# A minibinder against a Weeksellaceae acyl-CoA hydrolase

A phenylalanine stands out among the smaller hydrophobic side chains on one sheet of this target, an acyl-CoA hydrolase from Weeksellaceae. A 63-residue minibinder was modelled against that surface. All structures and outcomes here were computed, so every effect on binding is a prediction.

Target sequence: MNHVSFNHPIPEGGIVVLEAKVSRAFSTSMEIYVDVWLDDPIANKKIHTNEGIYTFVAVDEYNKPVPIPQMEPETDLEKERYAAAFRRRELSLILSGRMKPKDSVELKKLFQD

Starting binder: MSELEIEFEPIDENTVQATARVTSRRDLERVLREAPAEVVREALESATDGGPGVAPPARALLR

This is the structural model for those sequences.
């Protein structure tokens, strides 16, 4: 599941700074988390205005999926986004009919004791 | 003329910063499309030492 959040209007003519970061690599796909700030040099501050979540597939020159190197989160924010990426992937698979809810790791966690 | 200038700065092998002066919503939408693709290229190039080619992204979903 991918989405872009739009929390604040961005006036035309503004300077934006984006940070795009791999939140998690799966077998042949990866999730990218993007944070967007409006840079206000007069007030000397950046205002977080948007975020976006994207999924990409790595392919070779014949458009065949290829394995992706794993990455490990280090900071608390990276770890949180790493776990969230897995949850988004399972939800996407369930909604598309490619995974049954009973096979979901995350749904099993909700019902285990 | 009217071309958007996006300045990319690799922060680490999995992170890219993009800076741009946006003059329209169309410019912003373009930056939002291109920055994620740039970090994918950077991550794959770092890990594969310039190995297999990377096709354009299969999908990006906006909400």
């Amino acid at each position: 599941m991918n989405h872009v959040s739009f929390n604040h209007p961005i006036p035309e003519g503004g300077i934006v700074v984006l940070e795009a970061k791999v939140s998690r690599a799966f077998s042949t796909s990866m999730e990218i988390y993007v944070d967007v700030w409006l840079d206000d040099p007069i007030a000397n501050k950046k205002i977080h205005t948007n975020e976006g979540i994207y999924t990409f597939v790595a392919v070779d020159e014949y458009n065949k999926p290829v394995p992706i190197p794993q990455m490990e989160p280090e900071t608390d924010l990276e770890k949180e986004r790493y776990a969230a990426a897995f949850r988004r992937r399972e939800l996407s698979l369930i909604l598309s009919g490619r995974m049954k809810p009973k096979d979901s790791v995350e749904l099993k966690k909700l019902f285990q004791d | 003329m009217s071309e958007l200038e996006i300045e990319f700065e690799p922060i680490d092998e999995n992170t890219v910063q993009a800076t741009a002066r946006v003059t329209s919503r169309r410019d912003l939408e373009r930056v939002l499309r291109e920055a994620p693709a740039e970090v994918v290229r950077e991550a794959l190039e770092s890990a594969t030492d310039g190995g297999p080619g990377v096709a354009p992204p299969a999908r990006a979903l906006l909400r």

That phenylalanine, Phe56, lay under the binder's first helix, along with the target's Leu18, Met30, Ile32 and Tyr54. The start of the helix reached the target's Phe6 and Ile10, while the binder's second strand paired with the target's backbone from Val16 to Ala20. Each variant was made from the best design so far and compared with it.

## 1. R25V and L28N

With R25V and L28N, predicted affinity decreased sharply. Early in the binder's helix, Arg25 had rested on the target's Phe6, and Leu28 on Phe6 and Ile10. The variant could not be placed reliably, so its contacts are unknown. A polar asparagine may have suited this hydrophobic patch poorly.

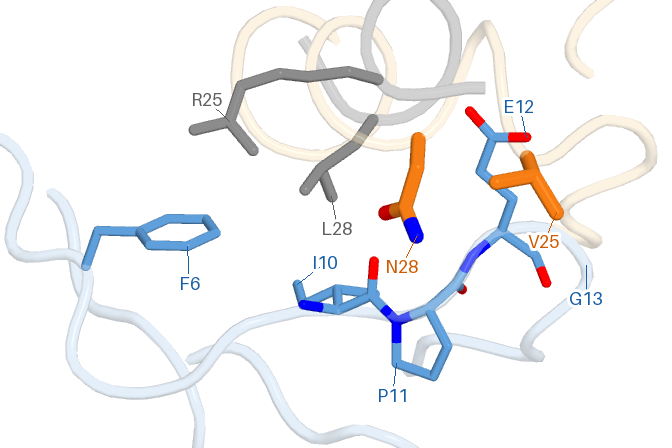
L28N and R25V, laid onto the earlier pose near the target's Phe6 and Ile10, with old side chains gray, new ones orange and target residues blue. Only one of the repeated predictions is pictured each time, with dashes for its possible hydrogen bonds; the description keeps to bonds found in a majority of the models.

## 2. L28M and V39L

The variant carrying L28M and V39L ranked worse. The binder's Met28 still met the target's Phe6 and Ile10 and also reached Val16 and Val36. Further along the helix, Leu39 added the target's Lys21 and Val22 to the Ala20 and Ile32 that valine had touched. These broader contacts did not explain the decline.

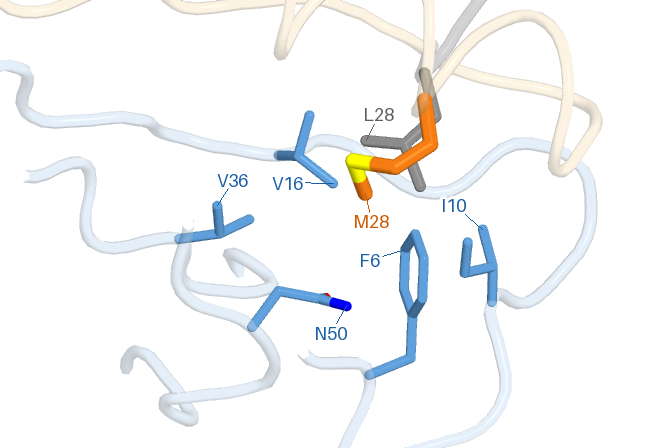
L28M beside the target's Phe6, Ile10, Val16 and Val36.

## 3. T15D, V39Y and G53D

T15D, V39Y and G53D were predicted to weaken binding greatly, and no dependable pose emerged. The binder's Thr15, on the second strand, had hydrogen-bonded to the target's Lys21 and touched Glu19, which could repel an aspartate. Tyrosine added bulk where Val39 had met the target's Ala20 and Ile32. The binder's loop residue Gly53 had no lasting contact to lose.

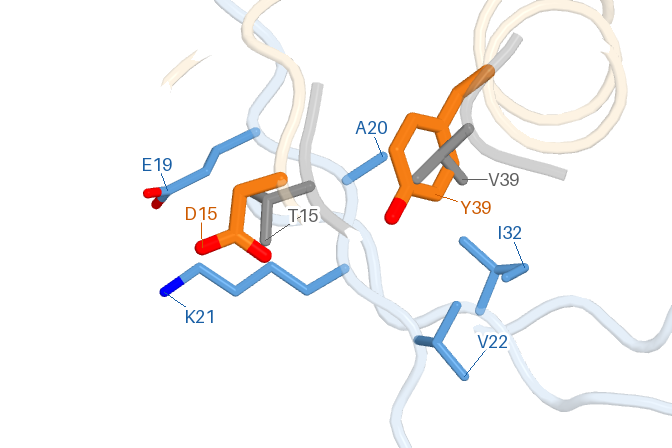
T15D and V39Y near the target's Glu19, Ala20, Lys21 and Ile32.

## 4. R25N and V40A

R25N with V40A increased predicted affinity, and both edits were carried forward. The binder's Asn25 gave up arginine's contact with the target's Phe6. In the helix, Ala40 stayed against the target's Met30 and Phe56 but no longer reached Ile32. A smaller side chain may have let the helix settle more comfortably, although neither edit was tested alone.

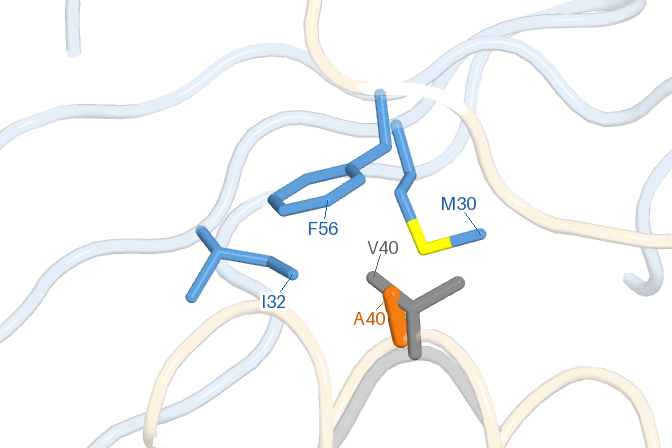
V40A against the target's Met30, Ile32 and Phe56.

## 5. A40L and A60L

Together, A40L and A60L ranked far worse. The binder's Leu40 touched the target's Met30 and Phe56, and Leu60, on the third strand, touched Phe56, just as the alanines had. Meanwhile the binder's Leu44 came away from the target's Met30 and Ala58, and its Val22 lost a backbone hydrogen bond to Gly13. The leucines may have crowded Phe56 and disturbed the surrounding fit.

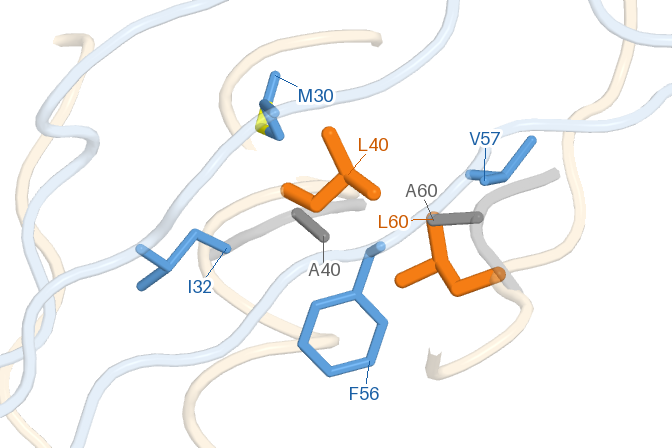
A40L and A60L around the target's Met30, Ile32 and Phe56.

## 6. L28F, A35V and P36G

L28F, A35V and P36G were predicted to be harmless as a set, with no clear gain, and were not kept. The binder's Phe28 exchanged the target's Phe6 for Ile10, Val36 and Asn50. Mid-helix, Val35 made firmer contact with the target's Leu18, while Gly36 gave up most of proline's packing on Ile32, Val34, Tyr54 and Phe56. Gains and losses may have cancelled.

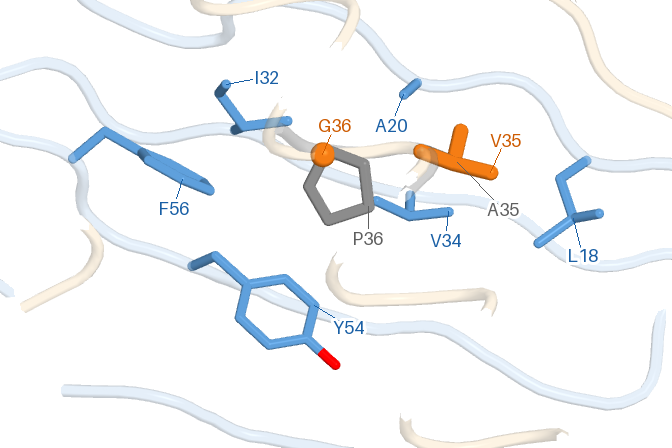
P36G and A35V over the target's Leu18, Ile32, Val34, Tyr54 and Phe56.

## 7. A20V and A40I

Predicted affinity decreased with A20V and A40I. On the binder's second strand, Val20 preserved the backbone hydrogen bond to the target's Val16. Ile40 stayed on the target's Phe56 but left Met30 for Ile32, Val34 and Tyr54, and the whole binder shifted. As with leucine, a larger residue at position 40 may have been hard to accommodate.

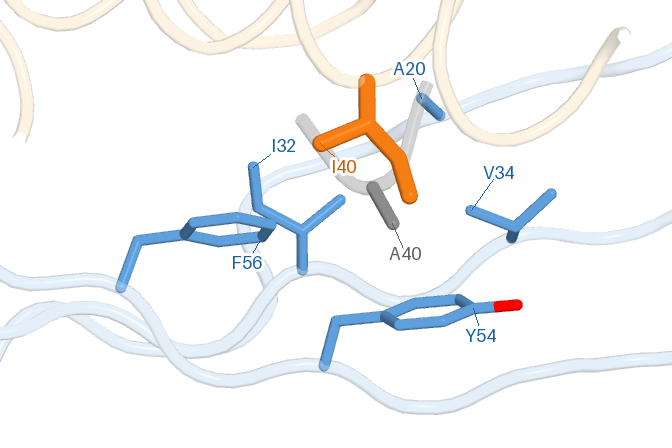
A40I near the target's Ile32, Val34, Tyr54 and Phe56, with the old binder laid onto the new pose.

## 8. T23N, L44A and R63Q

The design with T23N, L44A and R63Q was predicted to bind better and became the best design so far. The binder's loop residue Asn23 hydrogen-bonded to the backbone of the target's Gly13, which threonine had only grazed. In the helix, Ala44 retained the target's Ala58 and left Met30 to the binder's Ala43.

At the binder's C-terminus, Gln63 kept the backbone bond to the target's Thr55 and the packing on Thr55 and Val57. It also removed a positive charge from beside the target's Arg89 and Arg98, plausibly easing repulsion. Any of the three edits could have contributed.

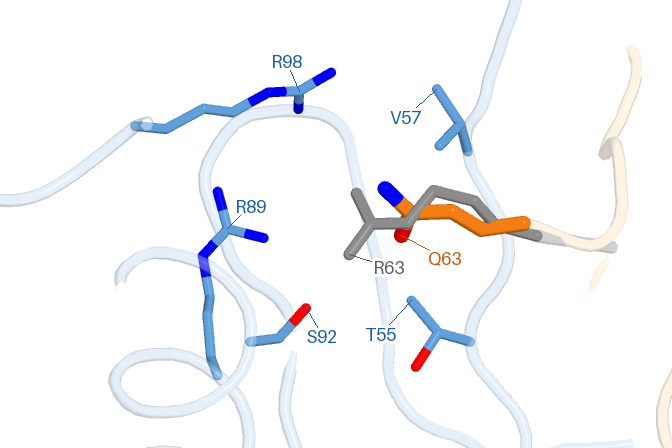
R63Q near the target's Thr55, Val57, Arg89 and Arg98.

## 9. L28I, V31K and L61F

L28I, V31K and L61F caused a large decrease in predicted affinity. The binder's Ile28 held the target's Ile10 but lost Phe6. Lys31 put a charge in the helix and scarcely met the target's Leu18, where valine had packed. On the third strand, Phe61 still touched the target's Val59 but lacked leucine's backbone bond to Val57. The loss may have come from both packing and strand pairing.

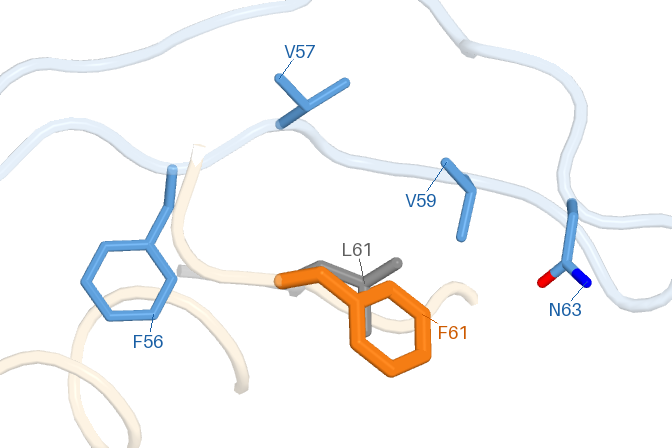
L61F beside the target's Phe56, Val57 and Val59.

## 10. T19I and V39Y

The combination of T19I and V39Y was predicted to bind much worse. On the binder's second strand, Ile19 packed against the target's Val17, which threonine had only brushed. Tyr39 kept the target's Ile32 but traded Ala20 for Val22. Nearby, the binder's Asp12 lost its salt bridge to the target's Lys21, and its Asn14 lost packing on Val22, suggesting that the ring crowded this end of the paired strands.

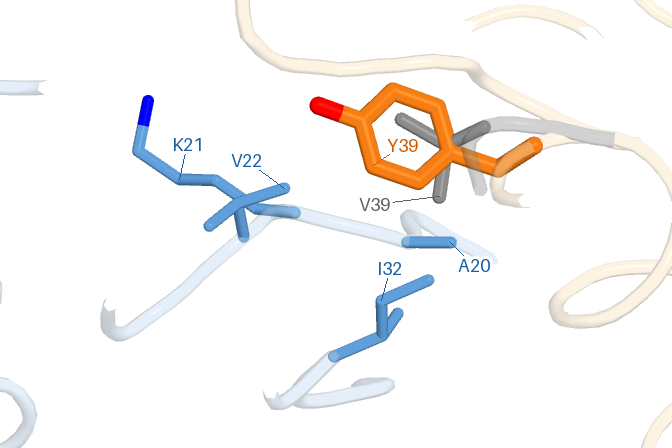
V39Y among the target's Ala20, Lys21, Val22 and Ile32.

## 11. A18I, V22I and A37S

A18I, V22I and A37S were jointly predicted to be harmful. The binder's Ile18 added side-chain packing to its backbone bond with the target's Leu18. Its loop residue Ile22 still met the target's Gly13, Gly14 and Val16, and Ser37 remained on Phe56. Elsewhere, the binder's Leu32 left the target's Leu18, and its Asp12 parted from Lys21. The edited positions themselves offered no clear explanation.

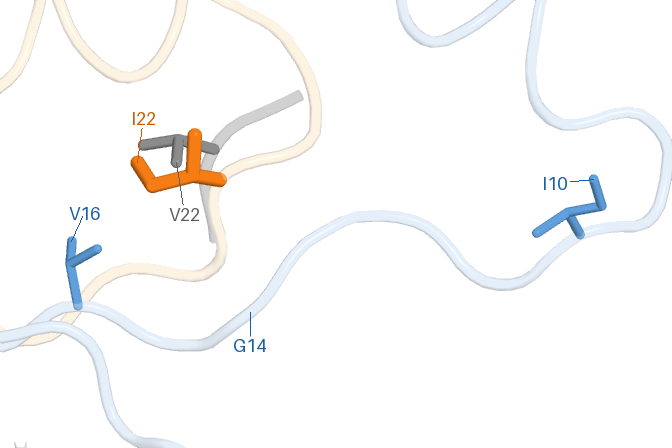
V22I next to the target's Ile10, Gly14 and Val16.

## 12. A18N and V22F

A18N plus V22F ranked far worse. The binder's Asn18 maintained the backbone bond to the target's Leu18 but placed a polar group near that hydrophobic residue. Phe22 kept the target's Gly14 and Val16 while losing the backbone bond to Gly13. The ring may have been too large for this loop, though the contacts changed little for so large a drop.

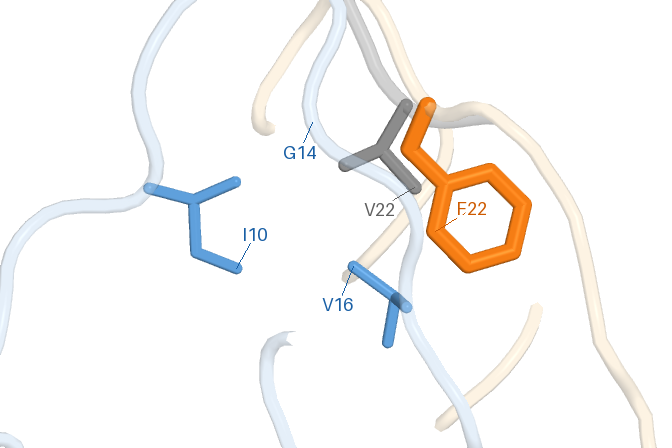
V22F next to the target's Ile10, Gly14 and Val16.

## 13. T19I and V39E

T19I with V39E left predicted affinity about unchanged, and neither edit was kept. The binder's Ile19 again packed on the target's Val17, while Glu39 retained Ala20 and Ile32 and added Val22. This design differed from variant 10 only at position 39, so tyrosine accounted for the gap between them. A flexible glutamate could perhaps turn its charge toward solvent where a rigid ring could not adjust.

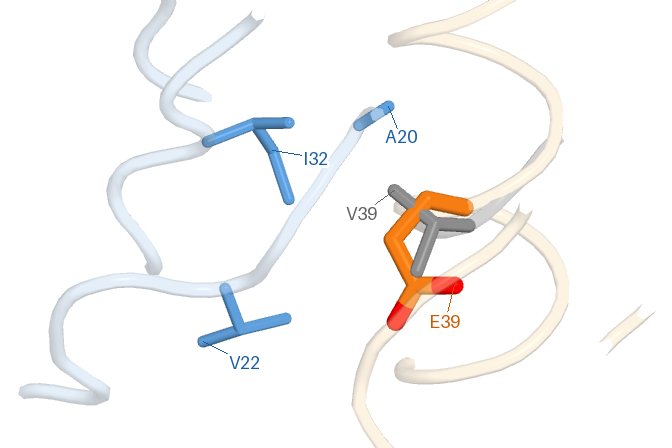
V39E beside the target's Ala20, Val22 and Ile32.

## 14. L28V and A37V

L28V and A37V were predicted to weaken binding. The binder's shorter Val28 kept the target's Phe6 but swapped Ile10 for Val16, and Val37 touched Phe56 as alanine had. The binder's Asn25 and Glu29 gained hydrogen bonds to the backbone of the target's Phe6. Its Arg21, however, lost packing on the target's Gly13 and Ile15, and its Asp12 lost the salt bridge to Lys21, which may have outweighed those gains.

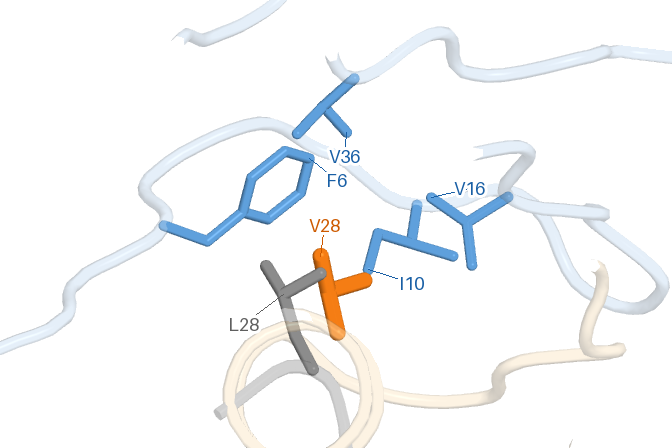
L28V among the target's Phe6, Ile10, Val16 and Val36.

## 15. L28Y and P36G

Predicted affinity increased with L28Y and P36G, and both were carried forward. The binder's Tyr28 covered the target's Phe6, Ile10, Val16 and Thr49, and hydrogen-bonded to Thr49. Gly36 surrendered proline's packing and only skimmed the target. The binder's Gln17 gained a hydrogen bond to the target's Glu19, while its Asp12 and Thr15 lost their bonds to Lys21.

P36G had also appeared in variant 6, with phenylalanine at position 28 and no net gain. That hints at a role for the tyrosine hydroxyl, but the two backgrounds differed in other ways too.

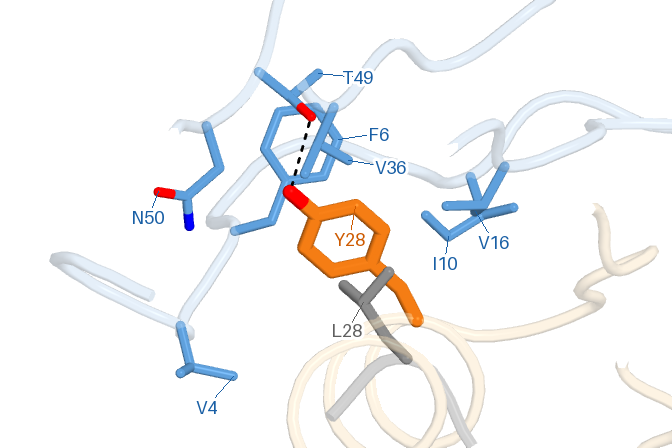
L28Y near the target's Phe6, Ile10, Val16 and Thr49, with the old binder laid onto the new pose.

## 16. S24Q, L32F and A60S

The variant with S24Q, L32F and A60S was predicted to bind far worse. The binder's loop residue Gln24, like serine, hardly reached the target's Ile10. Phe32 kept the target's Val36 and Asn50 but exchanged Val4 for Glu51, and Ser60 lost alanine's contact with Phe56. The pose shifted, and the binder's Glu29 and Arg33 also left the target's Val4. The larger ring may have displaced the helix.

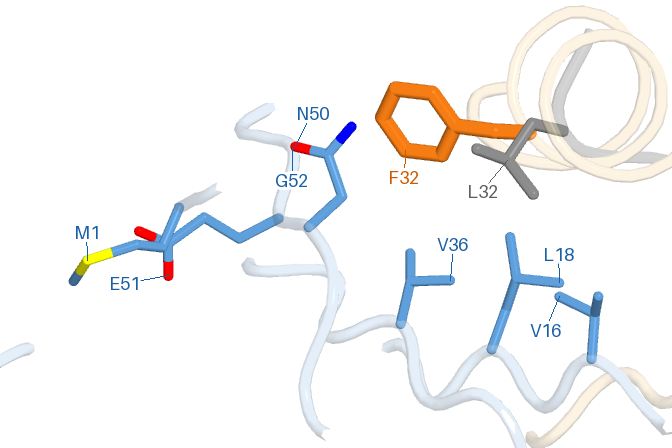
L32F near the target's Val36, Asn50 and Glu51.

## The final design and what the target favors

Variant 15 was the best overall. It carried T23N, R25N, L28Y, P36G, V40A, L44A and R63Q, ranked far better than the start, and had a confidently predicted interface.

Final binder: MSELEIEFEPIDENTVQATARVNSNRDYERVLREAGAEVAREAAESATDGGPGVAPPARALLQ

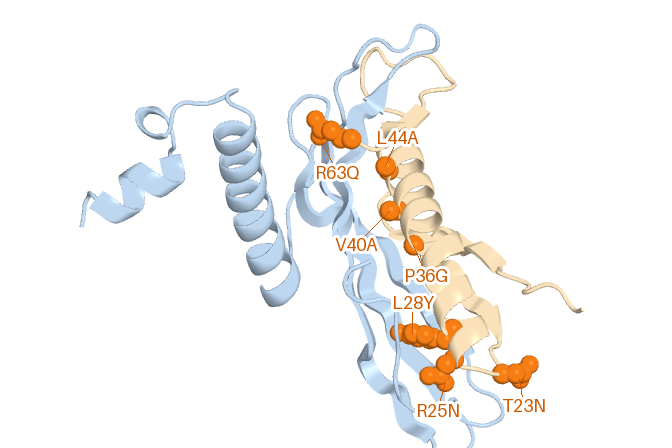
The whole final complex, with the target pale blue, the binder pale orange and side chains that differ from the start as orange spheres.

The predictions favored a binder that paired backbones on both sides of its helix. Binder positions 14, 16, 18, 20 and 22 ran along the target from Val22 to Gly14, while 59, 61 and 63 bonded to the target's Val59, Val57 and Thr55. Variants with phenylalanine at binder position 22 or 61 lost part of this pairing and ranked far worse.

Between those strands, the models favored small side chains over the target's Met30, Ile32 and Phe56, with alanine at binder positions 40, 44 and 60. At the start of the helix, they favored tyrosine at 28, which combined hydrophobic packing with a hydrogen bond to the target's Thr49, and leucine at 32. Neutral glutamine at 63 appeared to suit the target's nearby arginines.

The clearest thing to avoid, by these predictions, was tyrosine at binder position 39. Larger residues at 40, a ring at 32, and polar replacements at 18, 31 or 60 also appeared in poorer designs, though always alongside other edits.